The starting design was a 123-residue nanobody (VHH) against the divalent-cation tolerance protein CutA from Alteromonadaceae. All the structures and binding effects described here were computed, and none was measured.

Target sequence: MTDICIVHCTTDSQENAEVIATQLIEQRLAACVQIVPGITSVYRWDNKLAQDQEWLLLIKTHRQLLDRAEQLVNALHSYDVPQWVVVAAETVSPAYGTWVEQELNIEKRN

Starting nanobody: QVQLVESGGALVQPGGSLRLSCAASGFTFPIIDMRWYRQAPGKEREWVAGINIRKKTTSYEDSVKGRFTISRDDARNTVYLQMNSLKPEDTAVYYCAAVTLDLRDEPEEYEYWGQGTQVTVSS

This is the structural model for those sequences.
């Protein structure tokens, strides 16, 4: 198991997804953010079935940066309590892992 | 260059109304909150109202609740403070502030200030 993580986060507009993604990259809290438009979220709210169109963010980051990345996302997110689900990468290729750590300045942050 | 420019300060009679404006420009990081502060002569600067840009939630100091309203014009990147039922104790220089968040190294919340605009409520 690596220290590389993929975070799943959703938002309600392309514009908000782009602001979040751009700032995560600019502040070196993610190496890459993929924005997947056109997802449908189905859930129960107030005892009724609800269905919304959303944008999924796949945030490629590092375990050491999760708290800071979440702080930035909460500050920029249109929801009061956005989805934040962390998935640890079992393995990554050595070259990819090195690139991620370089983009995130992991050694400098220690 | 980061700029916050307040306008709309004036002399008004008690019970009157006034609308302050604050235009923001030159910010590299997104603004997360806009706030109004005021400073009366011989007193410390105090928070008056705030608005969270993305969540669109507003908050007010107790003495201005129901009289002041903070709002935002998304198209013009401008924040307003509508002040109604003005009282002599509202006399102050009103400052606009903008908050950004920089998390690149140590977490840092930056608060930027304008030069202020004078509001005088004369009895």
């Amino acid at each position: 198991m690596t220290d590389i993580c993929i975070v799943h986060c959703t938002t309600d507009s392309q514009e908000n997804a782009e602001v979040i993604a751009t700032q995560l990259i600019e502040q070196r809290l993610a190496a890459c953010v993929q924005i997947v438009p056109g997802i449908t979220s189905v859930y129960r709210w107030d005892n009724k079935l609800a269905q919304d169109q959303e944008w999924l963010l796949l945030i490629k980051t590092h375990r050491q940066l999760l708290d800071r990345a979440e702080q930035l996302v909460n500050a920029l997110h249109s929801y009061d309590v956005p989805q934040w689900v962390v998935v640890a990468a079992e393995t990554v290729s050595p070259a990819y892992g090195t690139w991620v750590e370089q983009e995130l300045n992991i050694e400098k942050r220690n | 260059q980061v700029q916050l420019v307040e306008s709309g300060g004036a002399l008004v009679q008690p019970g009157g109304s006034l609308r302050l404006s604050c235009a923001a420009s030159g910010f590299t990081f997104p603004i997360i909150d806009m706030r109004w502060y005021r400073q009366a002569p011989g007193k410390e600067r105090e928070w008056v109202a705030g608005i969270n840009i993305r969540k669109k939630t507003t908050s007010y100091e107790d003495s201005v609740k129901g009289r002041f309203t903070i709002s935002r014009d998304d198209a013009r990147n401008t924040v307003y403070l509508q002040m109604n039922s003005l009282k002599p104790e509202d006399t102050a220089v009103y400052y606009c502030a903008a908050v950004t968040l920089d998390l690149r190294d140590e977490p840092e919340e930056y608060e930027y200030w304008g030069q202020g605009t004078q509001v005088t409520v004369s009895s």

Numbering runs sequentially along each chain, with no antibody scheme. The nanobody sat across two target helices, one carrying Q23 and Q27 and the other R68 to L76, and reached onto the loops after them. In CDR1, F29 lay against target Q27, P30 against target Q23 and L76, and I32 against target A75. In CDR2, R54 rested on target L76, while K55 hydrogen-bonded to the target backbone nearby. CDR3 laid L101 and L103 on the target surface and used its own backbone to hydrogen-bond to target Q27, R68 and R109.

The first mutant, L103N in CDR3, was predicted to form a looser complex than the parent (the best design so far, here the starting one). The leucine had lain against target L29, Q71 and L72, with its backbone hydrogen-bonded to target Q27. The mutant could not be placed reliably, so its contacts are unknown, but a polar amide is probably a poor partner for two target leucines.

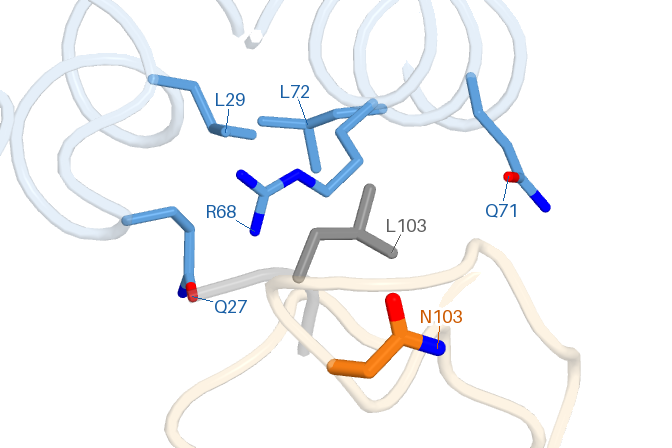
L103N beside target Q27, L29, Q71 and L72, with the old side chain in gray, the new one in orange and the target residues in blue. Here and below, any dashes link polar atoms that lie close in one sampled model; a bond that most other predictions lack is treated as absent in the text.

Benchmarked against the parent, L101T ranked lower for predicted binding. This CDR3 leucine had touched target Q71 and made a backbone hydrogen bond to target Q27. No dependable structure emerged for the mutant. Threonine is shorter and branches next to the backbone, so it may have lost reach or disturbed that bond.

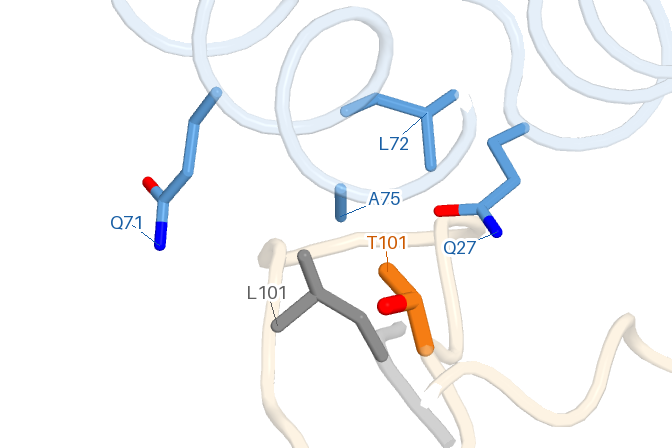
L101T laid onto the parent's pose, with target Q27, Q71, L72 and A75.

The D105P substitution reduced the computed affinity. In the parent, the backbone of this CDR3 residue hydrogen-bonded to target R68. Proline restricts backbone angles and has no amide hydrogen, either of which could upset the loop, although the mutant's placement was too uncertain to check.

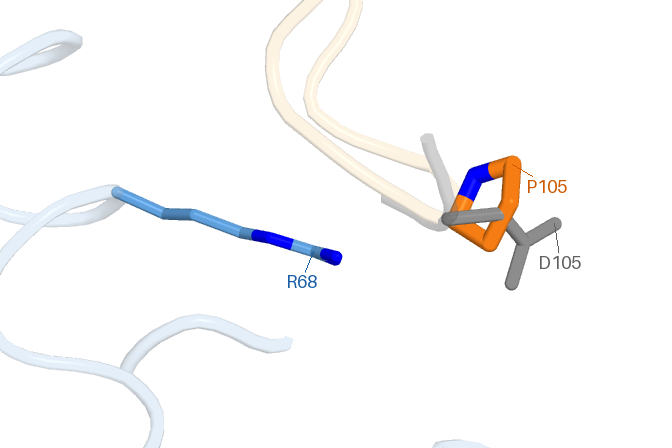
D105P laid onto the parent's pose, next to target R68.

Judged against the parent, K55L+D105Y conferred weaker predicted binding. K55 had hydrogen-bonded to the backbone of target N74 and H77 and leaned on target D80. Lysine suits such a spot, since the end of a helix exposes carbonyl oxygens, and a leucine side chain cannot bond to them. With D105 also changed and no trustworthy pose, neither substitution can be singled out.

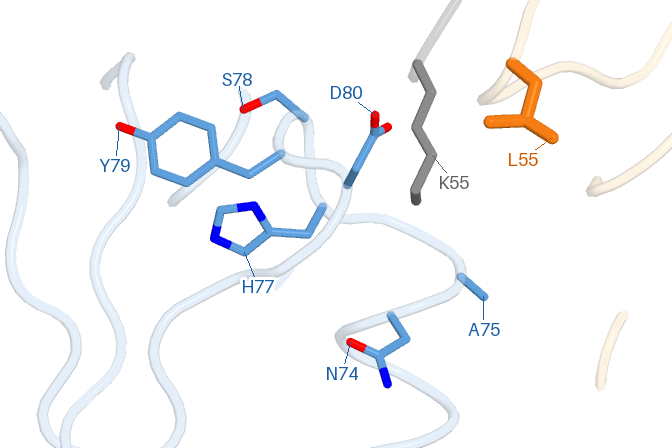
K55L among target N74, H77, Y79 and D80.

K55S+D102N showed poorer modelled binding. Serine can donate a hydrogen bond, but it lacks the length and charge that lysine brought to the helix end. D102, in CDR3, had only grazed target Q27, which makes the lysine the likelier loss, though the pair was not separated and its contacts could not be established.

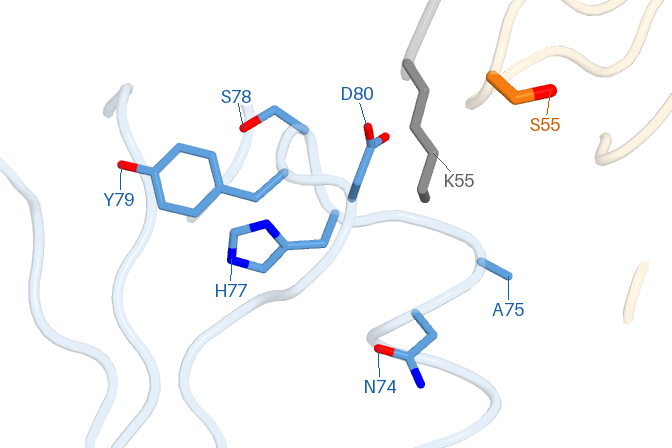
K55S with target N74, H77, Y79 and D80.

Versus the parent, F29L+N52R was predicted to bind better, and it became the new parent. N52 in CDR2 had made no lasting contact, whereas R52 formed a salt bridge with target D80. Nearby, K55 gained a hydrogen bond to the backbone of target Y79. In CDR1, the new leucine only brushed target Q27, where phenylalanine had rested against it. The charge pair is the more plausible source of the gain, but neither substitution was tried alone.

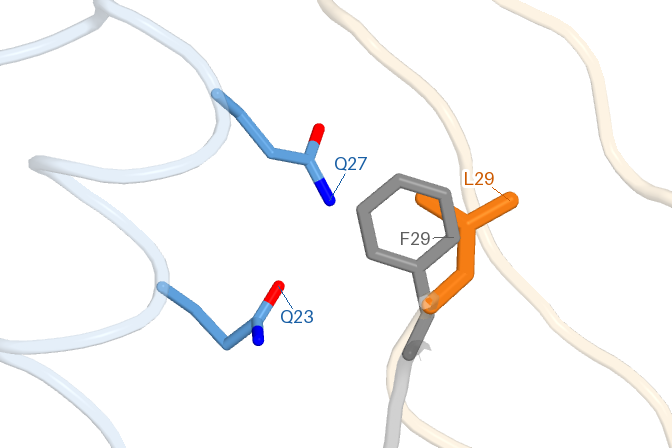
F29L next to target Q23 and Q27.

The complex with R104N was predicted to be far weaker than the parent's. This CDR3 arginine had lain along target Q27, with a backbone hydrogen bond to target R109. Asparagine may be too short to cover the glutamine in the same way, but without a reliable pose the size of the drop went unexplained.

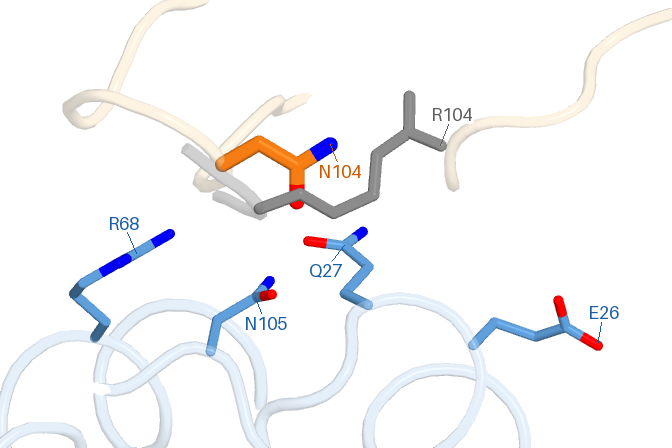
R104N near target E26, Q27 and R68.

Set against the parent, L103V+D105Q ranked lower for computed binding. Both positions had supplied backbone hydrogen bonds, to target Q27 and R68 respectively, and L103 had also covered target L29, Q71 and L72. Valine keeps the hydrophobic character with less reach. That might have mattered, but the mutant found no convincing placement and either change could have contributed.

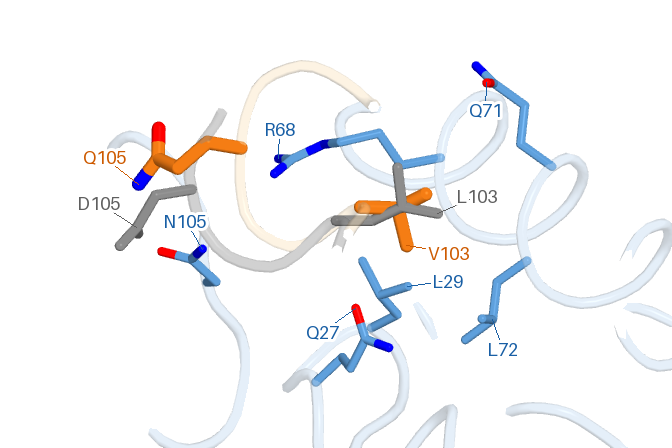
L103V+D105Q with target Q27, L29, R68, Q71 and L72.

The E108K substitution was roughly neutral for predicted affinity and was not kept. Neither glutamate nor lysine held a steady contact with the target from this CDR3 position, which is probably why even a charge reversal made so little difference.

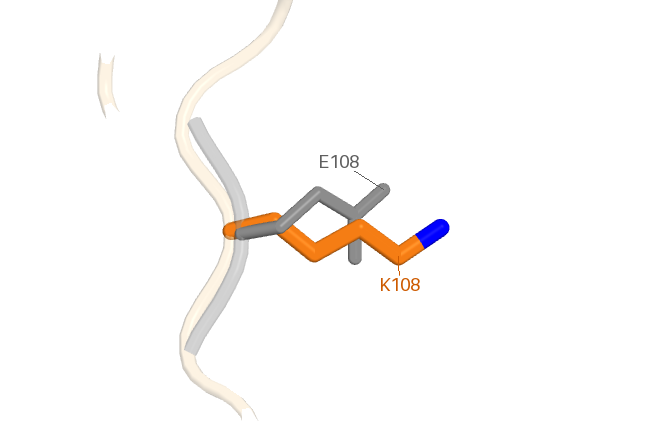
E108K, with no target residue close enough to be drawn.

Compared with the parent, R54Y conferred greatly improved predicted binding and was carried forward with F29L+N52R. In the parent, the arginine had formed a salt bridge with target E15 and lain against target V19 and L76. Tyrosine gave up the salt bridge and kept the hydrophobic contacts. It gained no new partner, so the likely explanation is fit: a broad, rigid ring may cover valine and leucine better than a flexible, charged chain does.

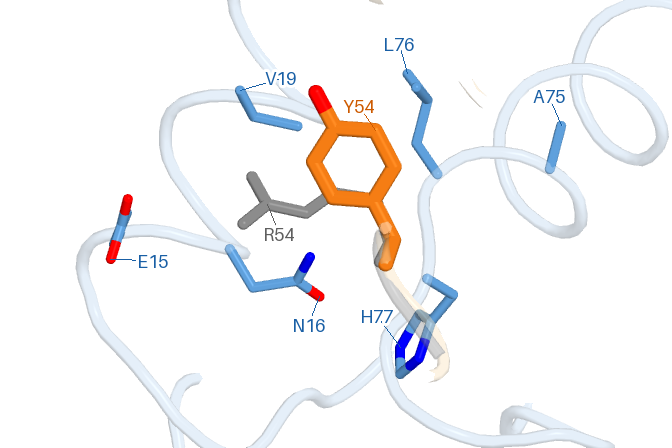
R54Y with target E15, V19 and L76.

Y54N+D102L showed much poorer computed binding than this new parent. N54 still touched target L76 and hydrogen-bonded to its backbone, but no longer reached target V19. L102 settled against target Q27, which the aspartate had only skimmed, while L103 lost touch with target L29. The added contacts apparently did not repay the lost hydrophobic ones, though the cost cannot be divided between the substitutions.

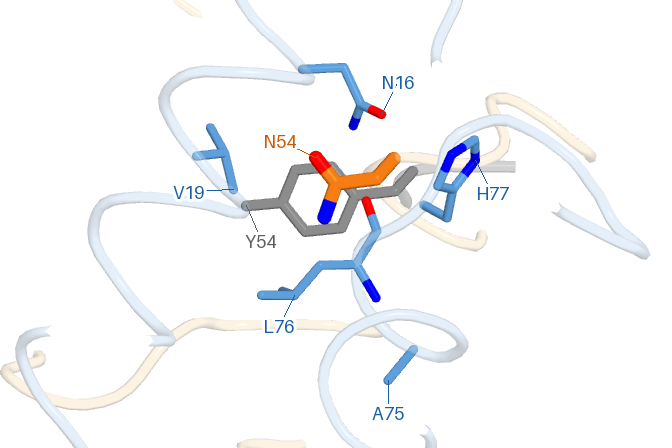
Y54N beside target V19, A75 and L76.

Versus the parent, V99T+L103V was expected to bind worse. CDR3 position 99 had no stable target contact before or after. V103 kept the backbone bond to target Q27 and still met target L29 and L72, but lost the leucine's contact with target Q71 and its backbone bond to target R68. Elsewhere, I32 left target A75, the R104 backbone bonded to target Q27, and P107 met target Q71. The interface seems to have adjusted without making up the loss.

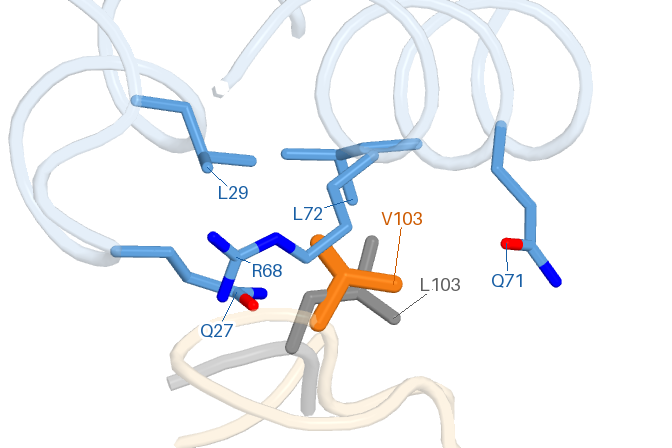
L103V among target Q27, L29, R68, Q71 and L72.

The modelled complex with Y54G+L103V was far less tight than the parent's. Glycine left only glancing contacts along target A75 to S78, where the ring had covered target V19 and L76. V103 retained just target L72 and the backbone bond to target Q27, and the salt bridge from R52 to target D80 disappeared. Both hydrophobic patches were thus less well covered.

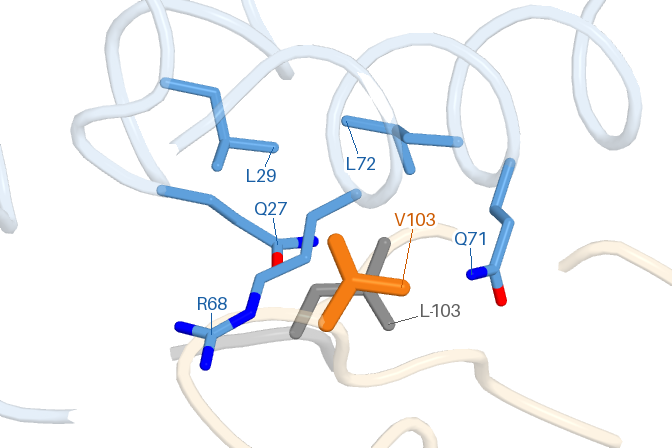
L103V facing target Q27, L29, R68, Q71 and L72.

Benchmarked against the parent, P30H+E108N ranked lower for predicted binding. Proline had touched target Q23 and L76. Histidine stayed on target Q23, hydrogen-bonded to it and reached target V19, but left target L76. Position 108 remained out of steady contact. The contacts alone do not explain the drop, though proline's stiffening of CDR1 or its fit against the leucine may have been worth more than the new bond.

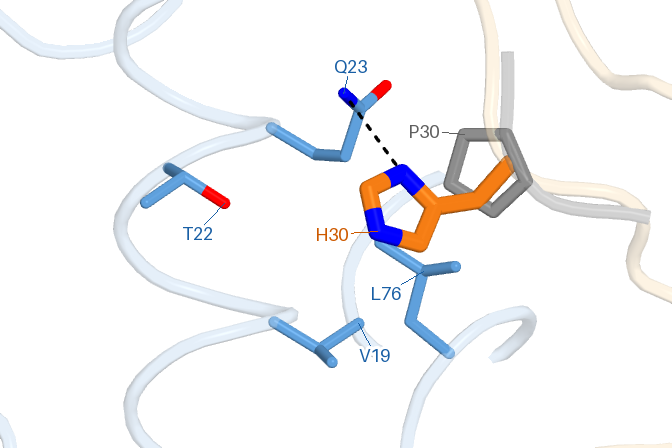
P30H with target V19, T22, Q23 and L76.

On its own, the Y54G substitution sharply reduced the computed affinity. Firm contact with target V19 and L76 again gave way to light contact along target A75 to S78. R52 lost its salt bridge to target D80, K55 lost its bond to the backbone of target Y79, and the nanobody's D74 came close to the like-charged target E15. Removing the ring was therefore enough for a large predicted loss, perhaps because it also held the rest of CDR2 in position.

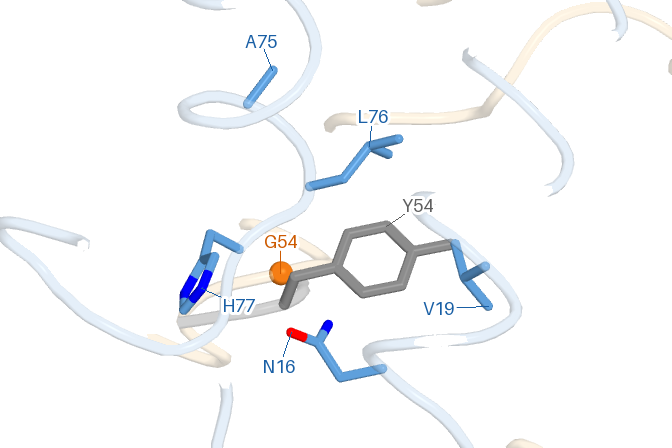
Y54G near target V19, A75, L76 and H77.

Judged against the parent, R104E+E108Y conferred diminished binding in the prediction. Arginine had rested on target Q27, whereas glutamate only skirted target Q27 and R68. Y108 picked up contacts with target R68 and Q71, but the pair still fell short. Together with R104N, this suggests that arginine's length or charge was useful, possibly because the acidic target E26 lies close by.

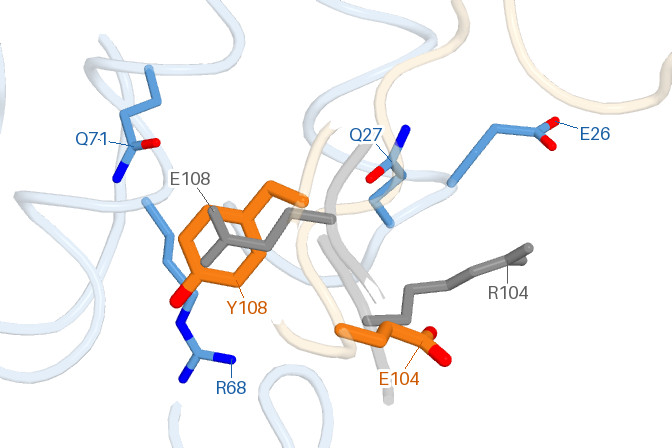
R104E+E108Y with target E26, Q27, R68 and Q71.

L103V alone showed poorer predicted binding. Valine held on to target L72 and the backbone bond to target Q27, but lost target L29 and Q71 and the bond to target R68. Although P107 gained contact with target Q71, L101 lost its own bond to target Q27 and its contact with target L72. Shortening one side chain thus seems to have loosened the neighbouring stretch of CDR3 as well.

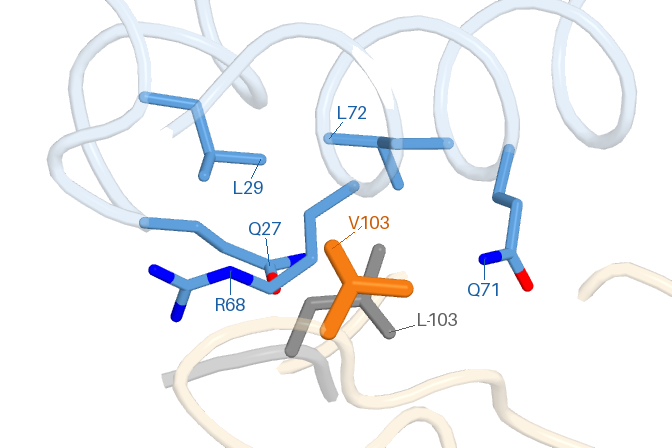
L103V alongside target Q27, L29, R68, Q71 and L72.

Versus the parent, Y54T+K55Y was computed to bind far worse. It removed both the ring over target V19 and L76 and the lysine that bonded to the backbone of target N74, H77 and Y79. No credible pose was obtained. Presumably threonine was too small for the first job and tyrosine could not replace a charged amino group in the second.

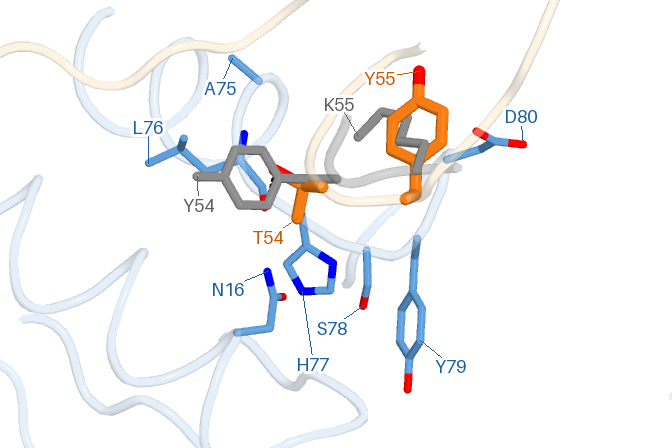
Y54T+K55Y with target L76, H77, Y79 and D80.

The complex with D102E+L103I was predicted to be less tight than the parent's. E102 stayed at the fringe of target Q27, as the aspartate had. I103 kept the backbone bond to target Q27 and touched target L29, R68 and L72, but lost target Q71 and the hydrogen bond to target R68. I32 also came off target A75, and L101 off target L72. Isoleucine matches leucine in size and hydrophobicity, so shape may be what mattered, although a contribution from D102E cannot be excluded.

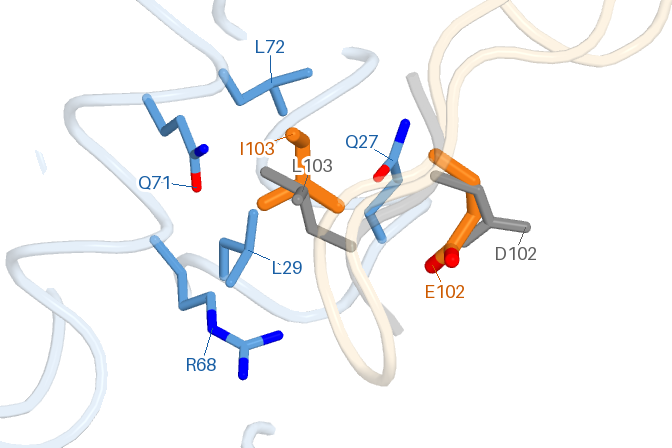
D102E+L103I with target Q27, L29, R68, Q71 and L72.

The best design overall was F29L+N52R+R54Y, which ranked far above the start for predicted binding and had a confidently modelled interface.

Final sequence: QVQLVESGGALVQPGGSLRLSCAASGFTLPIIDMRWYRQAPGKEREWVAGIRIYKKTTSYEDSVKGRFTISRDDARNTVYLQMNSLKPEDTAVYYCAAVTLDLRDEPEEYEYWGQGTQVTVSS

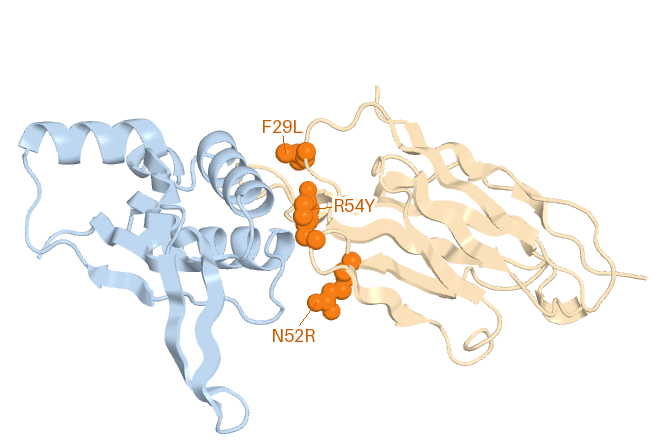
The whole final complex, with the target in pale blue, the nanobody in pale orange and the side chains that differ from the start as orange spheres.

For this face of CutA, the predictions favored covering two hydrophobic patches, with polar anchors beside each. In CDR2, that meant an aromatic ring at 54 over target V19 and L76, even at the price of a salt bridge. It was flanked by long, positive side chains: K55 for the backbone of target N74, H77 and Y79, and R52 for target D80, although R52 was only introduced together with F29L. In CDR3, they favored leucine at 103 against target L29, Q71 and L72, supported by L101 and R104, with the loop backbone bonding to target Q27 and R68. In CDR1, the compact, nonpolar P30 and I32 covered target Q23, L76 and A75.

The predictions argued against small residues at 54, polar or beta-branched replacements for the CDR3 leucines, and proline at 105. Every mutant that replaced K55 or R104 also ranked lower. New contacts from positions 30, 102 or 108 brought no net predicted gain when established ones were given up in the same mutant.